Side-chain swaps in a nanobody against a DUF3572 protein

The target is a DUF3572 domain-containing protein from Hyphomicrobiales.

Target sequence: MQNRSIPRFKQRLSSQDAEILAIAALTFLAAEPERLERFVALSGLTPENLRAAAATPGFLAAVLDHLCSDELLLLAFAANGEHDPAMIEEARTILSPPPTEA

Starting nanobody, numbered sequentially along the chain: QVQLQESGGGLVQAGGSLRVSCAASGRGLSKYVIAWFRQAPGKEREFLAAMILDLFDLYGDSVRGRFTISRDYAKNSVDLQLDGLRPEDTAVYYCAAVKPGRDPTKVENYAYWGQGTQVTVSS

Modelled complex:
């Protein structure tokens, strides 16, 4: 029996790596209250429901969507944490829920 | 600015449990990610777990399902419950704080470290 399975091809950025990058992004936003408040407001959230929202599969993708929609904010995050902006966009894509049609 | 003190280490038999605590204080502490690492003799420091803004718990692969990070509001500490201990878990356990916006799993991103607490697991 030669080989039964082959590893997945997400060599550069795993799902776990994407989650870590989104978490780093969230802490970046939280370090300046205006940045976090703007994200929360634009996402239709309140401080009271933020914890529950954070447990949903789409939350971390929404954090990265927010950054990727504002080039100056994205570049500030990337410079602060020594992140590659291209990898931030890839992480957003990895974390996005797949489209669903019922 | 951030001060960290670990406690709760000790000697335990394989299969046993310990709880280690990180007392954290200092200006701006609420912005920082508090995490646990460990370092076994002759090895690099290994990421174990982090508590992110009271929203997420993040775990390293080697300890997922066995270790649990939690916050003790009364003591203002971040604790790590160590269950199912094995001799290979023998290490100095460190509490650390990382600046916002950085990867919390990378040791080089951490600005503040406690002095560590020894956990020794005998067979």
């Amino acid at each position: 029996m030669q080989n039964r399975s082959i590893p997945r091809f997400k060599q550069r950025l795993s799902s776990q790596d994407a989650e870590i990058l989104a978490i780093a992004a969230l802490t970046f936003l939280a370090a300046e209250p205006e940045r976090l408040e703007r994200f929360v407001a634009l996402s239709g959230l309140t401080p009271e429901n933020l914890r529950a929202a954070a447990a949903t599969p789409g939350f971390l993708a929404a954090v990265l969507d927010h950054l990727c929609s504002d080039e100056l904010l994205l570049l500030a995050f990337a410079a602060n944490g020594e992140h590659d902006p291209a990898m931030i966009e890839e992480a957003r894509t990895i974390l996005s829920p797949p489209p669903t049609e019922a | 600015q951030v001060q960290l003190q670990e406690s709760g280490g000790g000697l335990v038999q394989a299969g046993g449990s310990l709880r280690v605590s990180c007392a954290a204080s200092g200006r701006g502490l609420s912005k920082y990610v508090i995490a646990w690492f460990r370092q076994a003799p002759g090895k690099e420091r290994e990421f174990l777990a982090a508590m992110i803004l009271d929203l997420f718990d993040l775990y390293g692969d080697s300890v997922r399902g066995r270790f649990t990070i939690s916050r003790d509001y009364a003591k203002n500490s971040v604790d790590l419950q160590l269950d199912g201990l094995r001799p290979e878990d023998t290490a100095v356990y460190y509490c650390a704080a990382v600046k916002p916006g950085r990867d919390p799993t990378k040791v080089e991103n951490y600005a503040y470290w406690g002095q560590g607490t020894q956990v020794t697991v005998s067979s």

Everything said here about structures and binding outcomes comes from computational prediction rather than measurement.

Q: What does Val33→Leu/Gly101→Tyr do to the starting nanobody? Val33 in CDR1 rests against target Thr27, while the backbone of Gly101 in CDR3 hydrogen-bonds to target Thr27 and His83.

A: It causes a large predicted loss, so the starting design remains the current lead. Leu33 still meets Thr27. Tyr101 contacts target Thr27, Phe28, Ala31, Phe77 and Asn80, but its backbone bond to Thr27 is gone, and neighbouring binder Pro100 loses its hold. The ring may displace the loop, though this mutant cannot separate the two swaps.

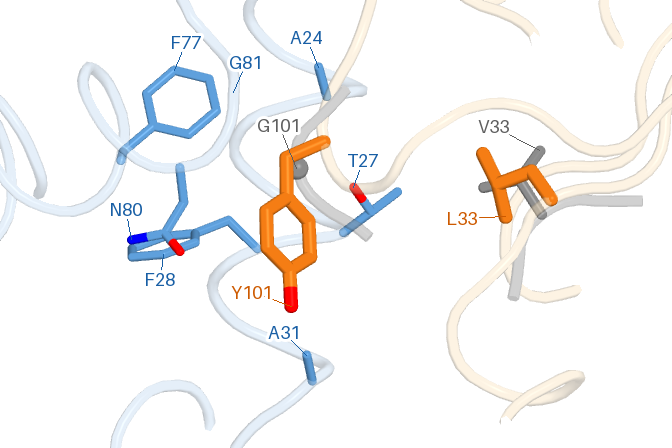
Val33→Leu/Gly101→Tyr, with old side chains in gray, new ones in orange and target residues, including Thr27, Phe28 and Asn80, in blue. Here and below, any dashes link polar atoms that lie close in one sampled model; a bond that most other predictions lack is treated as absent in the text.

Q: In CDR2, Leu55 lies against target Leu50, Arg51 and Ala54. How does Leu55→Phe fare?

A: Predicted binding is about the same, and the swap is not kept. The ring retains Leu50 and Arg51 and reaches target Leu26, Leu36 and Phe59, while binder Leu53 and Leu58 give up contacts. The larger side chain seems to redistribute the packing without improving it.

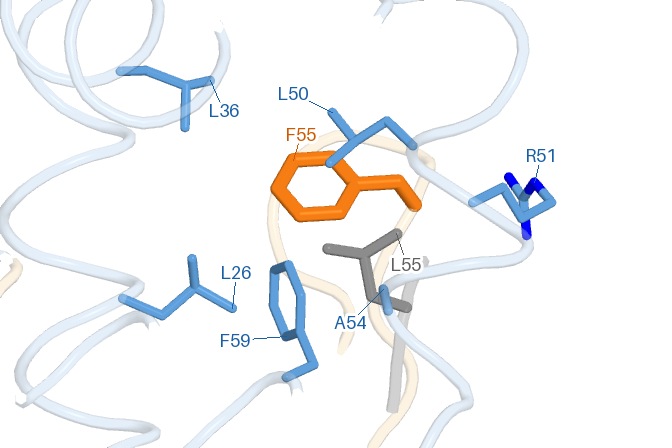
Leu55→Phe beside target Leu26, Leu36, Leu50, Arg51, Ala54 and Phe59.

Q: What happens with Gly101→Phe alone, at the glycine whose backbone bonds to target Thr27 and His83?

A: This mutant is a far poorer predicted binder. Phe101 touches target Phe28 and Asn80 and keeps the His83 bond, but loses the bond to Thr27. Binder Pro100 also loses its backbone bond to Asn80. Glycine, having no side chain, probably lets the loop approach more closely than a ring allows.

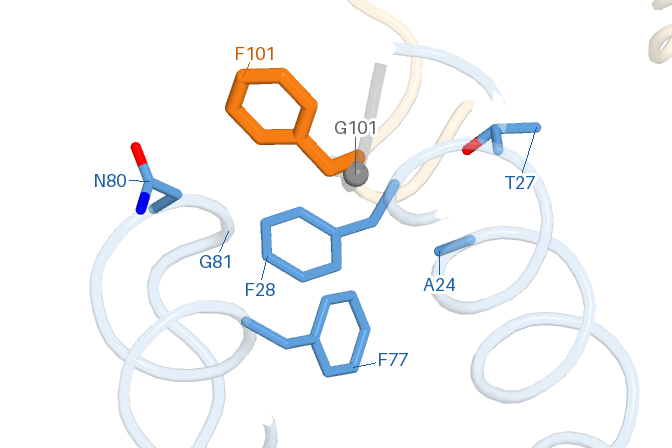
Gly101→Phe with target residues including Thr27, Phe28, Phe77 and Asn80.

Q: Leu53 in CDR2 touches target Leu26 and Ala30. What comes of Leu53→Phe?

A: The prediction hardly moves, so leucine stays. Phe53 lies along the same target helix, against Thr27, Ala30 and Ala31, while binder Leu55 picks up Leu26. Either hydrophobic side chain appears able to cover this patch.

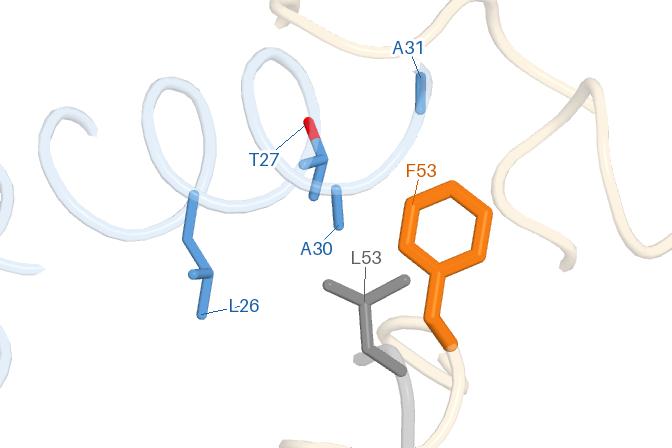
Leu53→Phe beside target Leu26, Thr27, Ala30 and Ala31.

Q: How does Ile52→Met/Gly101→Phe compare with the current lead? Ile52 in CDR2 contacts target Ile23, and Gly101 makes its backbone bonds to target Thr27 and His83.

A: The predicted loss is large. The nanobody cannot be placed reliably on the target, leaving no new contacts to interpret. Phe101 is already damaging alone, and Met52 evidently fails to rescue it, although its own effect is unknown.

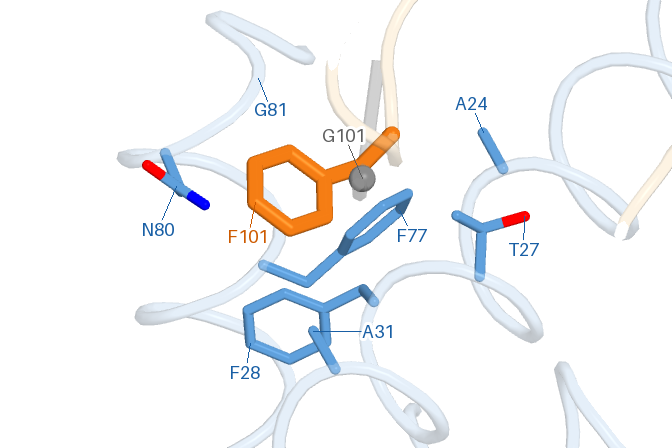
The Gly101→Phe swap of this pair, with target residues including Thr27, Phe28, Ala31 and Asn80.

Q: Binder Leu53 sits against target Leu26 and Ala30, while its neighbour Asp54 only grazes target Arg51. What is the effect of Leu53→Pro/Asp54→Glu?

A: The pair makes a poorer predicted binder. Glu54 forms a salt bridge and a backbone hydrogen bond with Arg51, but Pro53 has no consistent contact. Lost hydrophobic packing, or proline's constraint on the backbone, may outweigh the new charge pair, though neither swap is tested alone.

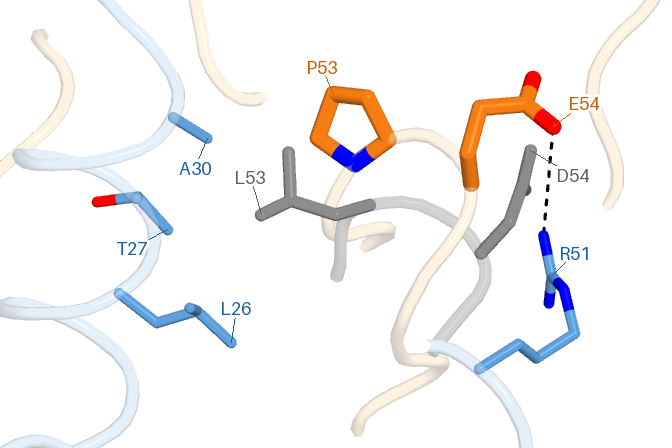
Leu53→Pro/Asp54→Glu with target Leu26, Thr27, Ala30 and Arg51.

Q: What about Gly101→Leu, which puts a branched aliphatic side chain where the binder's backbone bonds to target Thr27 and His83?

A: It brings a large predicted loss, and no dependable binding arrangement emerges. Contacts therefore cannot explain the result, but it suggests that the difficulty at this position extends beyond aromatic rings.

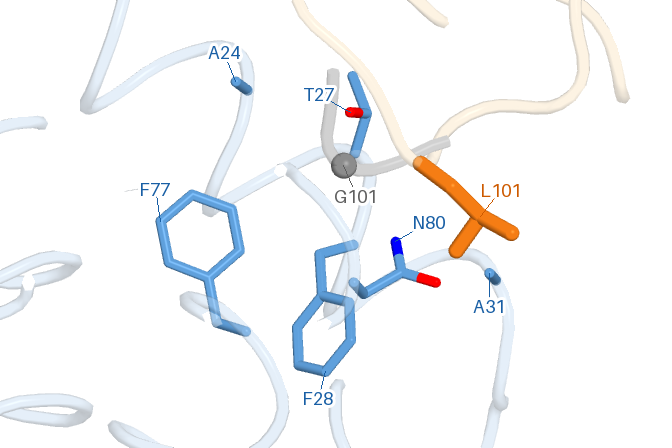
Gly101→Leu with target Ala24, Thr27, Phe28, Ala31, Phe77 and Asn80.

Q: Gly101→His places a polar ring at that same link to target Thr27 and His83. How does it do?

A: It too is a far poorer predicted binder. His101 keeps the backbone bond to Thr27 and touches target Phe28 and Asn80, but loses the His83 bond. Binder Pro100 no longer bonds to Asn80, and binder Asp103 leaves target Ile20. Added bulk seems to unsettle the loop even when it is polar.

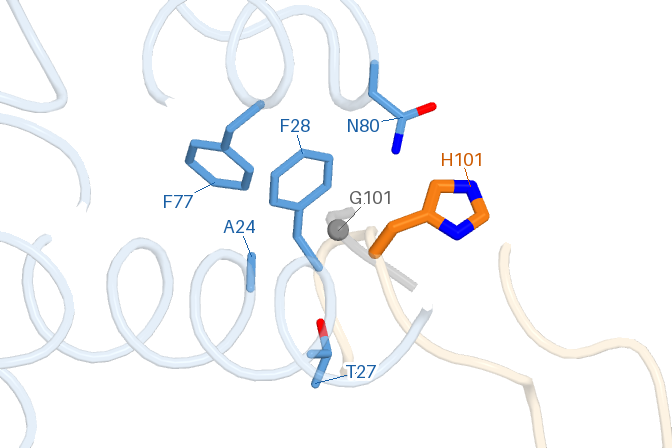
Gly101→His with target Ala24, Thr27, Phe28, Phe77 and Asn80.

Q: Phe56 in CDR2 sits among target Leu26, Ala54, Phe59 and Leu60. What does Phe56→Met do?

A: It gives a predicted gain, and this mutant becomes the current lead. Met56 keeps Ala54, Phe59 and Leu60 and trades Leu26 for target Ile23. A flexible, unbranched side chain may fit this hydrophobic patch more comfortably than a rigid ring. The gain comes despite binder Arg102 losing a hydrogen bond to the backbone of target Asn80.

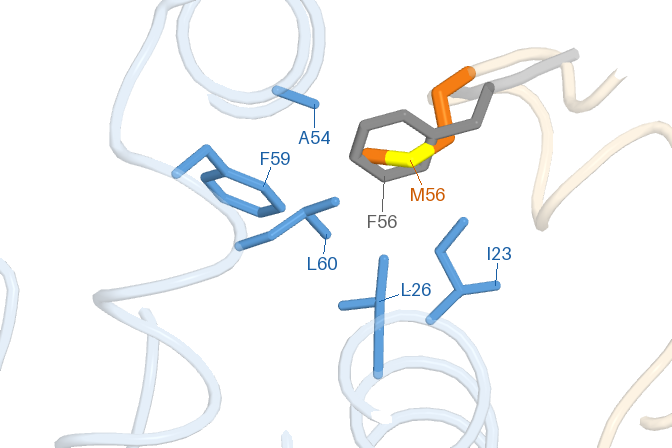
Phe56→Met among target Ile23, Leu26, Ala54, Phe59 and Leu60.

Q: With Met56 in place, what follows from Arg102→Tyr/Thr105→Pro in CDR3? Arg102 only brushes target Ala24, Thr27, Asn80, Gly81 and Glu82, and Thr105 rests on target Ile20.

A: There is no clear predicted gain or loss, and neither swap is kept. Tyr102 lies against Asn80 and Gly81 and bonds to the Asn80 backbone, Pro105 retains Ile20, and binder Pro104 meets target Ile23. Why the added contacts bring no benefit is unclear.

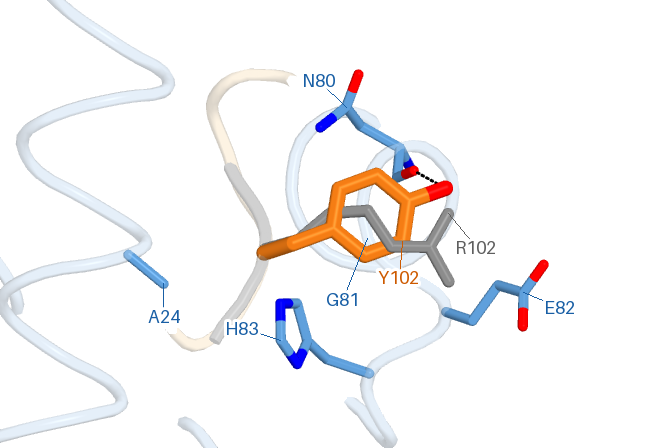
The Arg102→Tyr swap of this pair, with target Ala24, Asn80, Gly81, Glu82 and His83.

Q: Binder Val33 touches target Thr27. What does Val33→Leu do by itself?

A: Predicted binding stays level, and valine is retained. Leu33 makes the same contact, so the site appears to tolerate a slightly larger side chain. This points to Tyr101 as the likely cause of the loss with Val33→Leu/Gly101→Tyr.

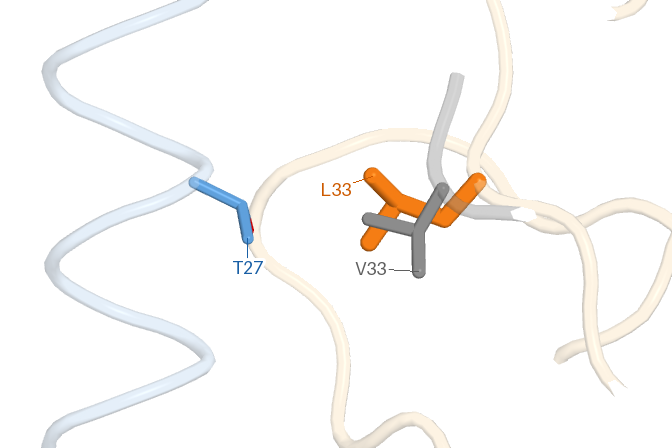
Val33→Leu beside target Thr27.

Q: In CDR1, Lys31 makes only glancing contact with target Ala31. Does Lys31→Arg change anything?

A: Very little changes in the prediction, and the current lead stands. Arg31 finds no lasting partner on the target. Exchanging one positive side chain for another at the fringe of the interface probably has little to act on.

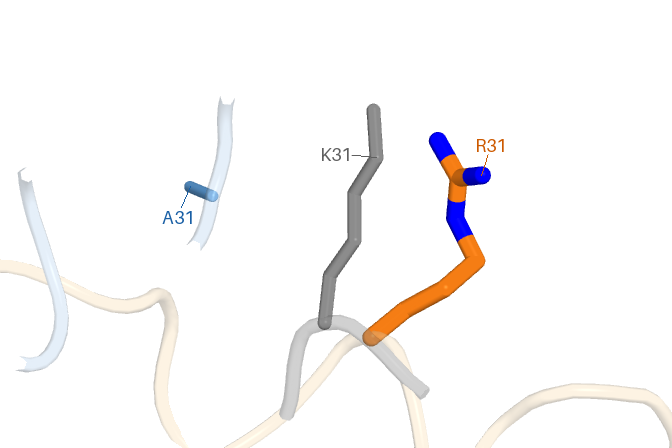
Binder Lys31→Arg near target Ala31.

Q: Leu58 in CDR2 now contacts target Ile23, while Pro104 in CDR3 skims target Ile20 and Ile23. How does Leu58→Arg/Pro104→Tyr fare?

A: The mutant is a better predicted binder, and both swaps join Met56 in the current lead. Arg58 keeps the Ile23 contact and forms a salt bridge with target Glu19, while Tyr104 settles against both isoleucines. Binder Asp54 also gains a salt bridge to target Arg51, though binder Val33 leaves target Thr27. Arginine's long stem and charged tip plausibly suit a helix with adjacent hydrophobic and acidic residues, and tyrosine offers a broad packing surface. Either swap, or both, could be responsible.

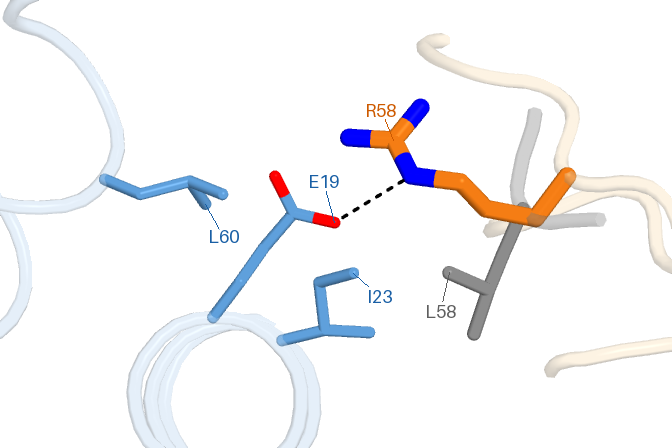
The Leu58→Arg swap of this pair, with target Glu19, Ile23 and Leu60.

Q: What happens with Arg58→Tyr/Tyr104→Lys? Arg58 pairs with target Glu19 and touches target Ile23, and Tyr104 covers target Ile20 and Ile23.

A: A large predicted loss follows. Tyr58 still touches Ile23 but offers Glu19 a hydrogen bond in place of the salt bridge, and Lys104 scarcely reaches Glu19 or Ile23. The positive charge and the ring apparently need their particular places, though the loss cannot be divided between the two swaps.

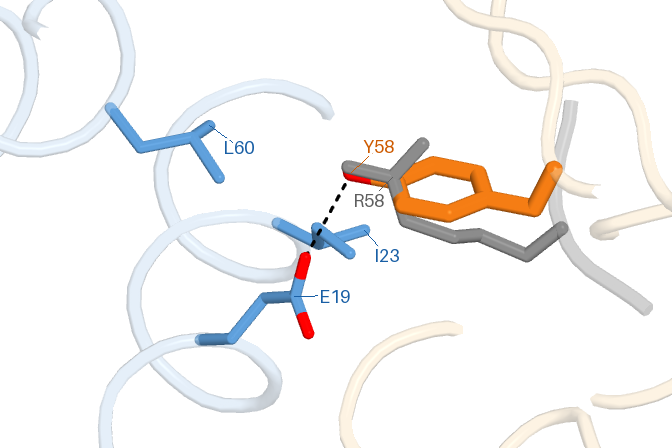
The Arg58→Tyr swap of this pair, with target Glu19, Ile23 and Leu60.

Q: In the current lead, Arg102 bonds to the backbone of target Asn80 and rests on target Gly81. What is the result of Arg102→Leu?

A: The two designs are about equal as predicted binders, so arginine stays. Leu102 keeps the Gly81 contact without the hydrogen bond, which suggests that this bond contributes little.

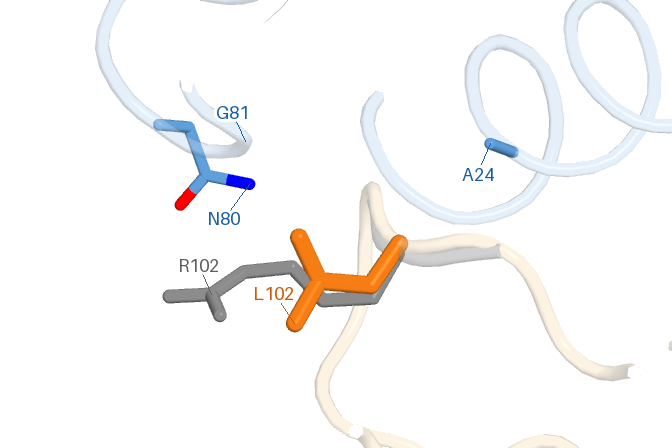
Arg102→Leu beside target Ala24, Asn80 and Gly81.

Q: Pro100 in CDR3 lies against target Thr27 and Ala31. What does Pro100→Lys bring?

A: It brings a predicted gain, and Lys100 enters the current lead. Lysine keeps both contacts and adds a backbone hydrogen bond to target Asn80. Elsewhere on the binder, Lys31 bonds to the backbone of target Ala31, Val33 returns to Thr27 and Arg102 pairs with target Glu82. In exchange, binder Asp54, Met56 and Asp103 lose their contacts with target Arg51, Leu60 and Ile20, respectively. Removing proline's constraint may let the loop settle better, and no salt bridge points to a role for the new charge.

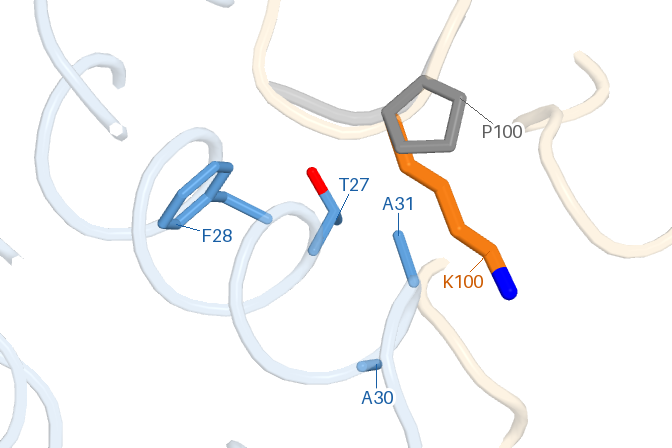
Pro100→Lys beside target Thr27, Phe28, Ala30 and Ala31.

Q: Next to Lys100, binder Gly101 still bonds through its backbone to target Thr27 and His83. How does Gly101→Glu turn out?

A: The result is a far poorer predicted binder. Glu101 touches target Phe28, Phe77, Asn80 and Gly81 and keeps the His83 bond, but the Thr27 bond disappears, as do the hydrogen bonds from binder Lys31 and Lys100. A charge beside two phenylalanines may be costly, but crowding better explains why uncharged replacements also fare badly.

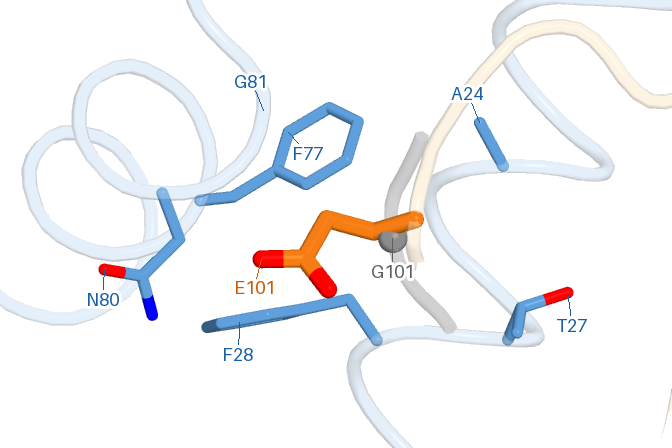
Gly101→Glu with target residues including Thr27, Phe28, Phe77 and Asn80.

Q: What does Val33→Ile do where the binder's valine meets target Thr27?

A: Predicted binding is essentially unchanged, and the swap is not adopted. Ile33 keeps the contact, as leucine does. Binder Lys100 loses its backbone bond to target Asn80 at no evident cost, so that bond alone is unlikely to explain the outcomes at positions 100 and 101.

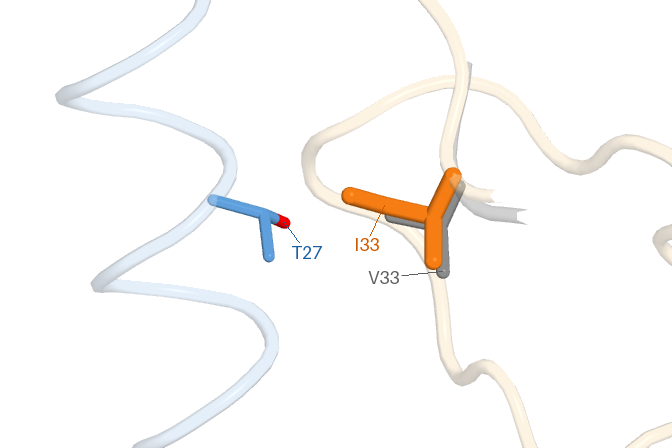
Val33→Ile beside target Thr27.

The best design overall carries Phe56→Met/Leu58→Arg/Pro100→Lys/Pro104→Tyr. It is a far better predicted binder than the start, and its interface is modelled with confidence.

Final sequence: QVQLQESGGGLVQAGGSLRVSCAASGRGLSKYVIAWFRQAPGKEREFLAAMILDLMDRYGDSVRGRFTISRDYAKNSVDLQLDGLRPEDTAVYYCAAVKKGRDYTKVENYAYWGQGTQVTVSS

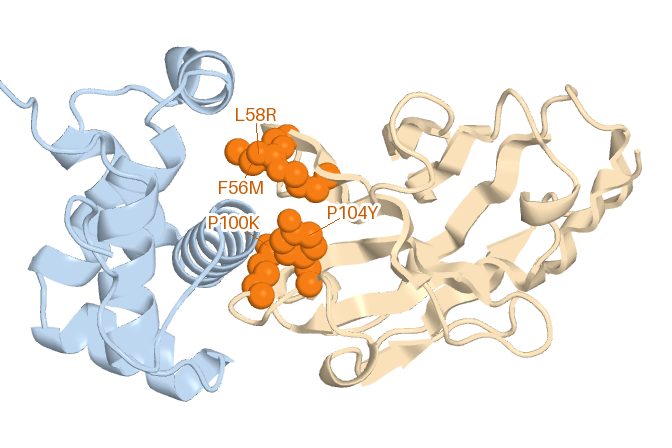
The whole final complex, with the target in pale blue, the binder in pale orange and the side chains that differ from the start as orange spheres.

The predictions most clearly favor glycine at binder position 101, with its backbone bonded to both target Thr27 and His83. Beside it, they prefer lysine to proline at 100, lying against target Thr27 and Ala31. In CDR2 they favor a hydrophobic face formed by positions 52, 53, 55 and 56, with flexible methionine at 56 near target Ile23 and Phe59. They also favor binder Arg58 and Tyr104 together, supplying a positive charge for target Glu19 and a ring for target Ile20 and Ile23.

Other binder positions look more forgiving: 33 accepts valine, leucine or isoleucine, 53 and 55 accept leucine or phenylalanine, and 102 does not need its charge. The changes to avoid, on these predictions, are Pro53 with Glu54, Tyr58 with Lys104, and above all added bulk at 101, where aromatic, aliphatic and acidic side chains all bring large predicted losses.